# Changing a Minibinder's Interface with an Archaeal PIN Domain Protein

How can a small helical protein grip a surface where charged side chains sit among tyrosines, aliphatic groups and exposed backbone? This site on an archaeal PIN domain protein poses that problem. Covering nonpolar surface is favorable, but polar groups that lose their water need new partners.

Target sequence: MPSGNTKFLLDTYAWIEYFRGSSKGEIVNDLIDSEIIYTSIISIAELSDKYYRENLSEEWQDRYRFIVSESYIIQLSMEIAQRSGTRKWKLREENEDIGLADAMIIETAIQKKLTLVSGDPHFENLDNLLFLK

Starting binder sequence: DEELVEAVMLEIKRLRALFKEAVEAGDKEAAEEYYRQFLALRARYVGTLFTEDTFDVDAERFRKIAAQ

Modelled complex:
């Protein structure tokens, strides 16, 4: 089987599970160990927000260092940004709870031809998804 | 240059897997050779494609394998 042609975008959910060390996080760890891993800059913002709220700022610095070291950080390009609003409303035809940040991450995966990795139930019907059960 | 970044990321992962196998087999010479190859990638790409922190995180992953 050819490997190395599938490239993965870990969303915010996947990173949280990884740092928790959950069974879902073990699936993410296997991908980090053997596959090309991408992270949207939007997930960086979401994780920094989450860990500040949870009083985990010191842990966040170590986790941030790991993320930027072990994945390729995808910037929010003009092309992704200008399409993300339309993406959000298309996705909301199936799930009304999808937000703009989710749409930006999904649009990133589409434009970069990446397999999104997430356990967020809002994403379960996406075509290019590795769903964490 | 995403293709080059991807290739180097994969090579680091390949070297780490080989390093682990060598350590588990007690093959110190092979383990040292794989680590030297990692250091060669560091010397070539630090400050261009990857930061010093990136290689420090990767080096720590090698050290954790050696400590097992």
């Amino acid at each position: 089987m050819p490997s190395g042609n599938t490239k993965f975008l870990l969303d915010t959910y996947a990173w949280i599970e990884y740092f928790r060390g959950s069974s879902k996080g073990e699936i993410v760890n296997d991908l980090i160990d053997s596959e090309i891993i991408y992270t949207s800059i939007i997930s960086i913002a979401e994780l920094s927000d989450k860990y500040y709220r949870e009083n985990l700022s010191e842990e966040w610095q170590d986790r941030y260092r790991f993320i930027v070291s072990e994945s390729y950080i995808i910037q929010l390009s003009m092309e992704i940004a200008q399409r993300s609003g339309t993406r959000k409303w298309k996705l909301r035809e199936e799930n009304e709870d999808i937000g703009l940040a989710d749409a930006m991450i999904i649009e990133t995966a589409i434009q970069k031809k990446l397999t999104l990795v997430s356990g967020d139930p809002h994403f379960e019907n996406l075509d290019n998804l590795l769903f964490l059960k | 240059d995403e293709e080059l970044v991807e290739a180097v990321m994969l090579e680091i992962k390949r070297l780490r897997a080989l390093f682990k196998e060598a350590v588990e087999a007690g093959d110190k010479e092979a383990a040292e050779e794989y680590y030297r190859q990692f250091l060669a990638l560091r010397a070539r790409y630090v400050g261009t494609l990857f930061t010093e922190d990136t290689f420090d995180v990767d080096a720590e992953r090698f050290r954790k394998i050696a400590a097992q």

All structures and binding effects here are computed predictions, not experimental findings.

The 68-residue binder uses helix 1 to meet target Lys7, Ile32 through Ile36, Tyr38 and Tyr72. Helix 3 lies along the target helix bearing Arg65, Ser69 and Glu70. Each variant is made from the best design so far and compared with it.

## V5M and D58N

Binder Val5, in helix 1, rests against target Tyr72, while Asp58, in helix 3, sits near the like charge of target Glu70. After V5M and D58N, the binder shows a predicted gain in affinity, and both changes carry forward.

Met5 keeps the tyrosine contact and adds a backbone hydrogen bond to it. Asn58 hydrogen-bonds to Glu70. Relieving charge repulsion plausibly helps, although either change could be responsible.

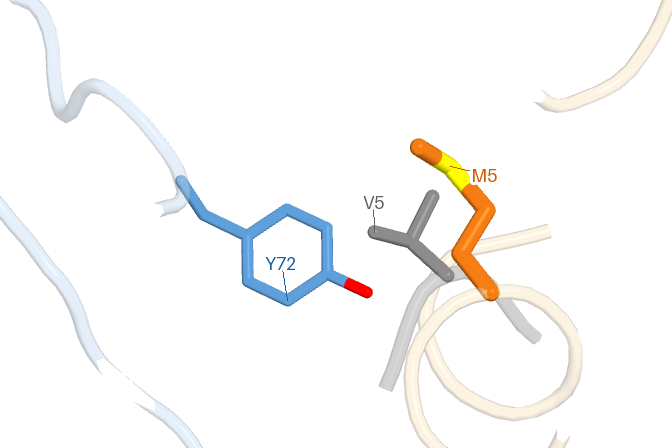
V5M beside target Tyr72, with the old side chain gray, the new one orange and target residues blue. Throughout, dashed lines are the polar contacts of just the one model drawn; the text counts only contacts that most of the models share.

## L10F and V57I

Binder Leu10 touches target Ile36, and Val57 lies against target Phe66, Ser69 and Glu70. Given L10F and V57I, the model expects diminished binding.

Phe10 additionally reaches target Pro2 and Gly4, but Ile57 leaves Glu70 and binder Met5 loses its hydrogen bond. The added bulk may disturb how the helices sit.

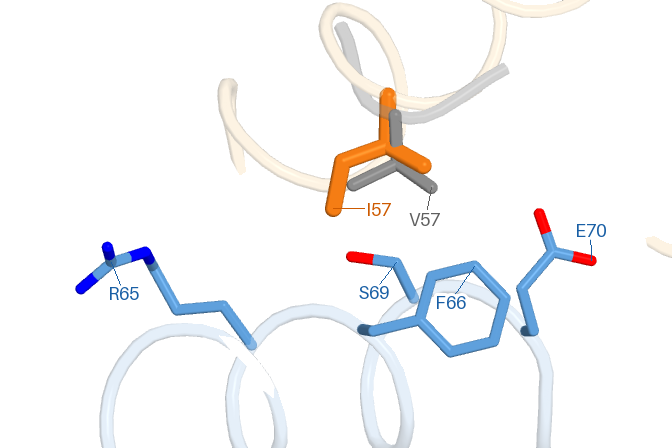
V57I with target Arg65, Phe66, Ser69 and Glu70.

## D53L

Binder Asp53, in helix 3, forms a salt bridge with target Arg65. When you put D53L into the binder, predicted affinity falls.

Leu53 settles against target Tyr64 and Val68 instead. That nonpolar contact apparently does not repay the lost charge pairing.

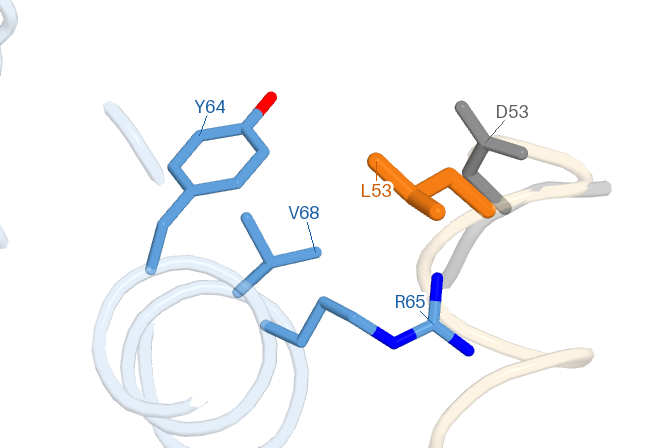
D53L with target Tyr64, Arg65 and Val68, the old binder overlaid on the new pose.

## E6Q, M9N and R61Y

Binder Glu6 pairs with target Lys7, hydrogen-bonds to Tyr38 and touches Ile36 and Tyr72. Met9 grazes target Ile36, Ser69 and Tyr72, while Arg61 bonds to target Asn29 and Asp33. After E6Q, M9N and R61Y, the binder shows a large loss in predicted affinity.

The model finds no reliable bound arrangement, so new contacts are unknown. Removing charged partners for Lys7 and Asp33 is one possible cause.

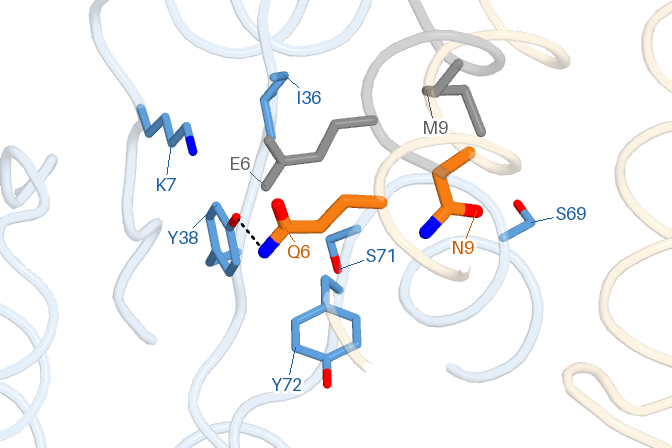
E6Q and M9N with target Lys7, Ile36, Tyr38, Ser69, Ser71 and Tyr72.

## M9I and K13L

Binder Met9 makes only glancing contact, whereas Lys13 hydrogen-bonds to the target backbone at Ile32 and Glu35 and lies against Asp33 and Ser34. Given M9I and K13L, the model expects greatly diminished binding.

The binder's placement is again uncertain. Leucine cannot replace lysine's hydrogen bonds at the end of a target helix, though the branched Ile9 may also contribute.

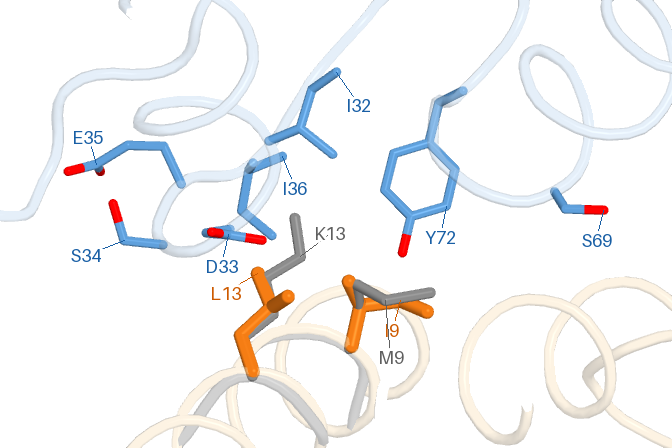
K13L and M9I overlaid on the earlier pose, with target Ile32 through Ile36, Ser69 and Tyr72.

## E2R

Binder Glu2, early in helix 1, hydrogen-bonds to target Tyr38. When you put E2R into the binder, predicted affinity rises, and the change is kept.

Arg2 lies against both Tyr38 and Tyr72 of the target. Its long chain and flat, cationic tip probably suit this aromatic patch.

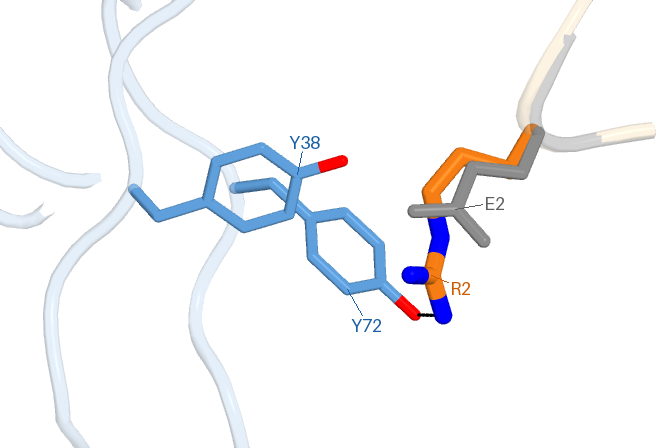
E2R with target Tyr38 and Tyr72.

## R16K, T54F and V57A

Binder Arg16, in helix 1, pairs with target Asp33. In helix 3, Thr54 skims target Ser69 and Glu70, and Val57 contacts both along with Phe66. After R16K, T54F and V57A, the binder shows a predicted gain in affinity and becomes the best design so far.

The binder shifts on the target. Lys16 pairs with target Glu70 and bonds to the Ser69 backbone, Ala57 fits against target Val68 and Ser69, and Phe54 makes only light contact. Binder Asn58 gives up its bond to Glu70. A small alanine may permit the new seating, but no change is isolated.

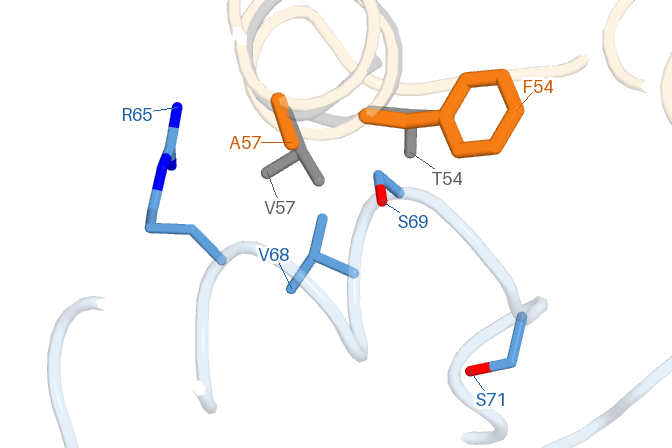
V57A and T54F with target Arg65, Val68, Ser69 and Ser71, the old binder overlaid on the new pose.

## M5E, F50Y and A57L

Binder Met5 now contacts target Tyr38 and Tyr72, the loop residue Phe50 touches Tyr72 too, and Ala57 meets target Val68 and Ser69. Given M5E, F50Y and A57L, the model expects much weaker binding.

Glu5 hydrogen-bonds to Tyr72 but leaves Tyr38, Tyr50 finds no lasting contact, and Leu57 moves to target Arg65. Poorer cover of the tyrosines and extra bulk at position 57 are both plausible costs.

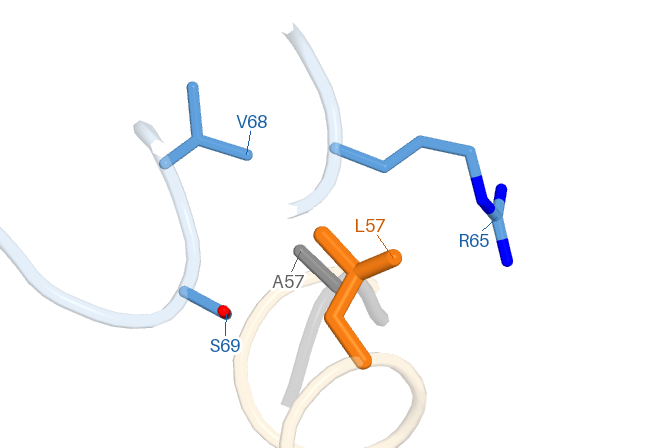
A57L with target Arg65, Val68 and Ser69.

## M5L and K16R

Binder Met5 spans target Tyr38 and Tyr72, and Lys16 engages target Glu70 and the Ser69 backbone. When you put M5L and K16R into the binder, computed affinity falls.

Leu5 reaches only Tyr72, and Arg16 keeps the salt bridge without the backbone bond. Even these conservative changes seem to alter useful reach and geometry.

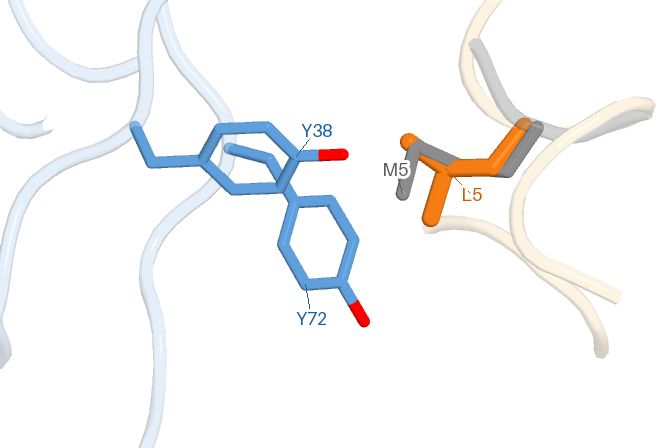
M5L with target Tyr38 and Tyr72.

## N58Q

Binder Asn58 rests on target Ser69 and hydrogen-bonds to its backbone. After N58Q, the binder shows a large predicted loss in affinity.

Gln58 keeps those contacts, but binder Asp53 loses its bonds to target Tyr64 and Arg65. The extra methylene may displace helix 3, although the contacts do not fully explain so large a loss.

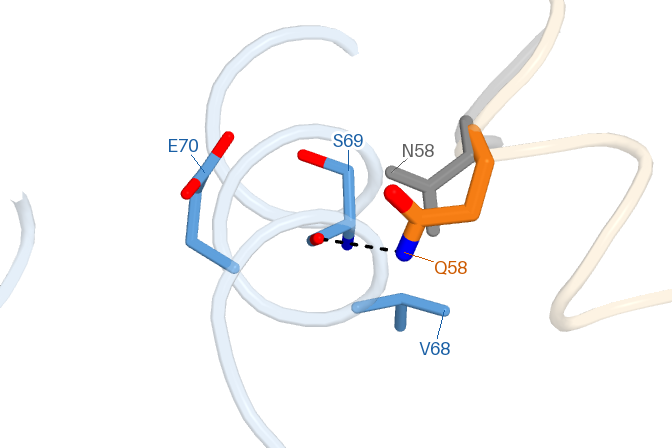
N58Q with target Val68, Ser69 and Glu70.

## E60W and R61N

In helix 3, binder Glu60 pairs with target Arg65, and Arg61 now just brushes target Phe66 and Glu70. Given E60W and R61N, the model expects essentially unaltered binding, and neither change is kept.

Trp60 covers target Asp62, Arg65 and Phe66, while Asn61 hydrogen-bonds to target Ser69 and Glu70. These gains may offset the bonds lost at binder positions 16, 53 and 60.

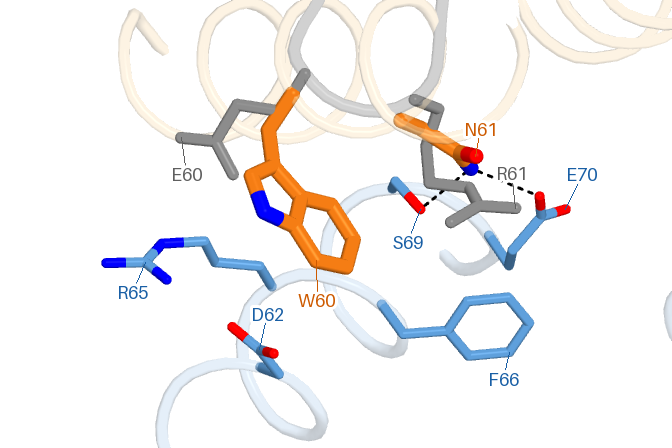
E60W and R61N with target Asp62, Arg65, Phe66, Ser69 and Glu70.

## L49F and R61K

Binder Leu49, in the loop, grazes target Tyr72, and Arg61 lightly touches target Phe66 and Glu70. When you put L49F and R61K into the binder, predicted affinity falls sharply.

Both new side chains remain peripheral. Binder Lys16 loses its backbone bond and Asp53 its salt bridge, but the preceding variant loses these too, so the size of the drop is unexplained.

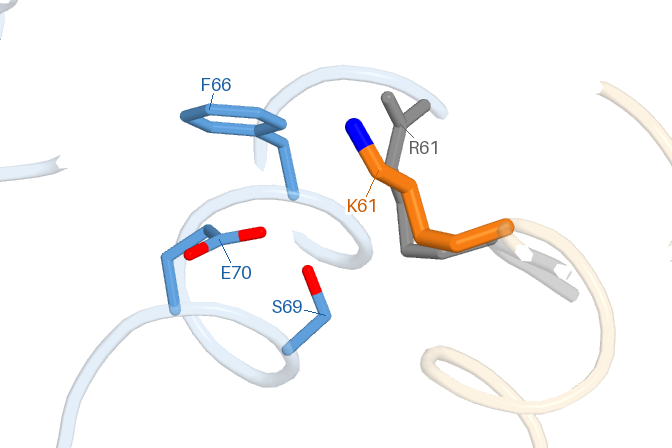
R61K with target Phe66, Ser69 and Glu70.

## R2E, K16R and D53E

Binder Arg2 now hydrogen-bonds to target Tyr38 and the Lys112 backbone. Lys16 holds target Ser69 and Glu70, and Asp53 holds target Tyr64 and Arg65. After R2E, K16R and D53E, the binder shows a large loss in modelled affinity.

Glu2 trades its partners for target Lys7, Arg16 retains only Glu70, and Glu53 retains only Tyr64. The changes at 16 and 53 suggest that preserving charge need not preserve geometry, though the reversal at 2 may matter as much.

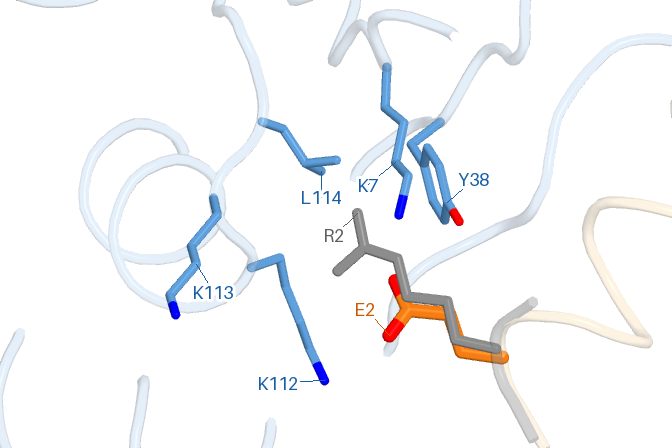
R2E with target Lys7, Tyr38, Lys112, Lys113 and Leu114.

## D53W and A57H

Binder Asp53 bonds to target Tyr64 and Arg65, and Ala57, a turn away, touches target Val68 and Ser69. Given D53W and A57H, the model expects greatly diminished binding.

Trp53 lies on Tyr64 and Val68, and His57 on Arg65 and Ser69. Arg65 loses its salt bridges to binder positions 53 and 60, so the larger rings probably disrupt its charge pairing.

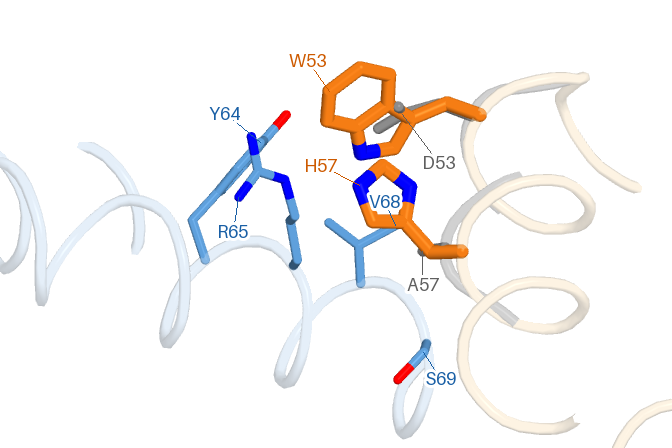
A57H and D53W with target Tyr64, Arg65, Val68 and Ser69.

## E6D

Binder Glu6 pairs with target Lys7, touches Ile36 and hydrogen-bonds to Tyr38. When you put E6D into the binder, predicted affinity falls.

Asp6 keeps the same partners, but binder Arg2 now sits near the positive Lys7. The shorter acid may maintain its salt bridge at the price of bringing like charges together.

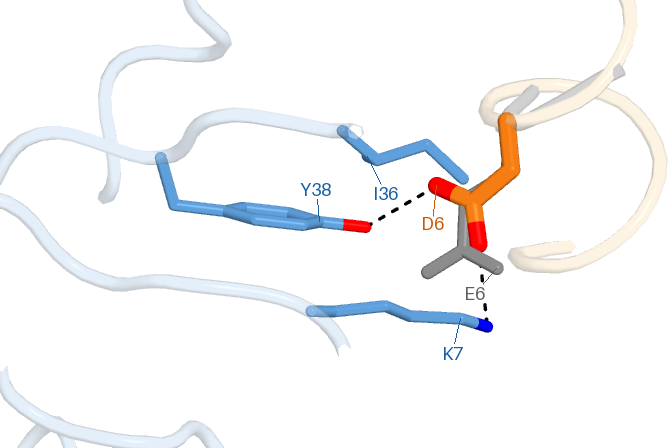
E6D with target Lys7, Ile36 and Tyr38.

## A57V and N58Q

Binder Ala57 contacts target Val68 and Ser69, and Asn58 bonds to the Ser69 backbone. After A57V and N58Q, the binder shows a large predicted loss in affinity.

Val57 meets target Arg65, Phe66 and Ser69, and Gln58 adds a bond to target Glu70, while binder Met5 and Met9 lose tyrosine contacts. N58Q alone is similarly costly, so valine's share is unclear.

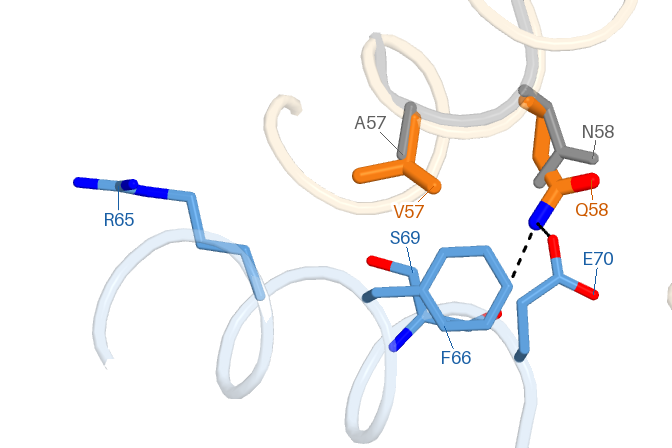
A57V and N58Q with target Arg65, Phe66, Ser69 and Glu70, the old binder overlaid on the new pose.

## E2R, V5M, R16K, T54F, V57A and D58N together

The best design overall carries these changes. Its interface is confidently modelled, and its predicted binding is far better than that of the starting design.

Final binder sequence: DRELMEAVMLEIKRLKALFKEAVEAGDKEAAEEYYRQFLALRARYVGTLFTEDFFDANAERFRKIAAQ

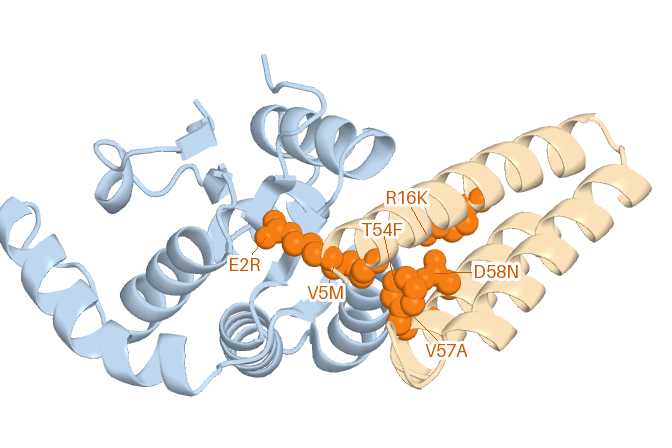
The final complex, with the target pale blue, the binder pale orange and changed side chains as orange spheres.

## What this target asks of a binder

On binder helix 1, the predictions favor arginine at 2 near target Tyr38 and the full reach of glutamate at 6 toward target Lys7. Flexible nonpolar side chains at 5, 9 and 10, joined by loop Phe50, cover target Ile36, Tyr38 and Tyr72. Lysines at 13 and 16 serve both the target backbone and Glu70.

On helix 3, they favor aspartate at 53 for target Tyr64 and Arg65, a small residue at 57, and asparagine at 58 against target Ser69. Binder Glu60 also pairs with Arg65 but appears replaceable when changed together with Arg61. Single changes support the choices at 2, 6, 53 and 58; the rest are inferred from contacts and combined changes.

The predictions argue against shortening the acid at 6, lengthening the amide at 58 or making 53 nonpolar, and more tentatively against removing the lysines or enlarging 57. On this surface, the modelled reach of a polar group matters alongside its charge.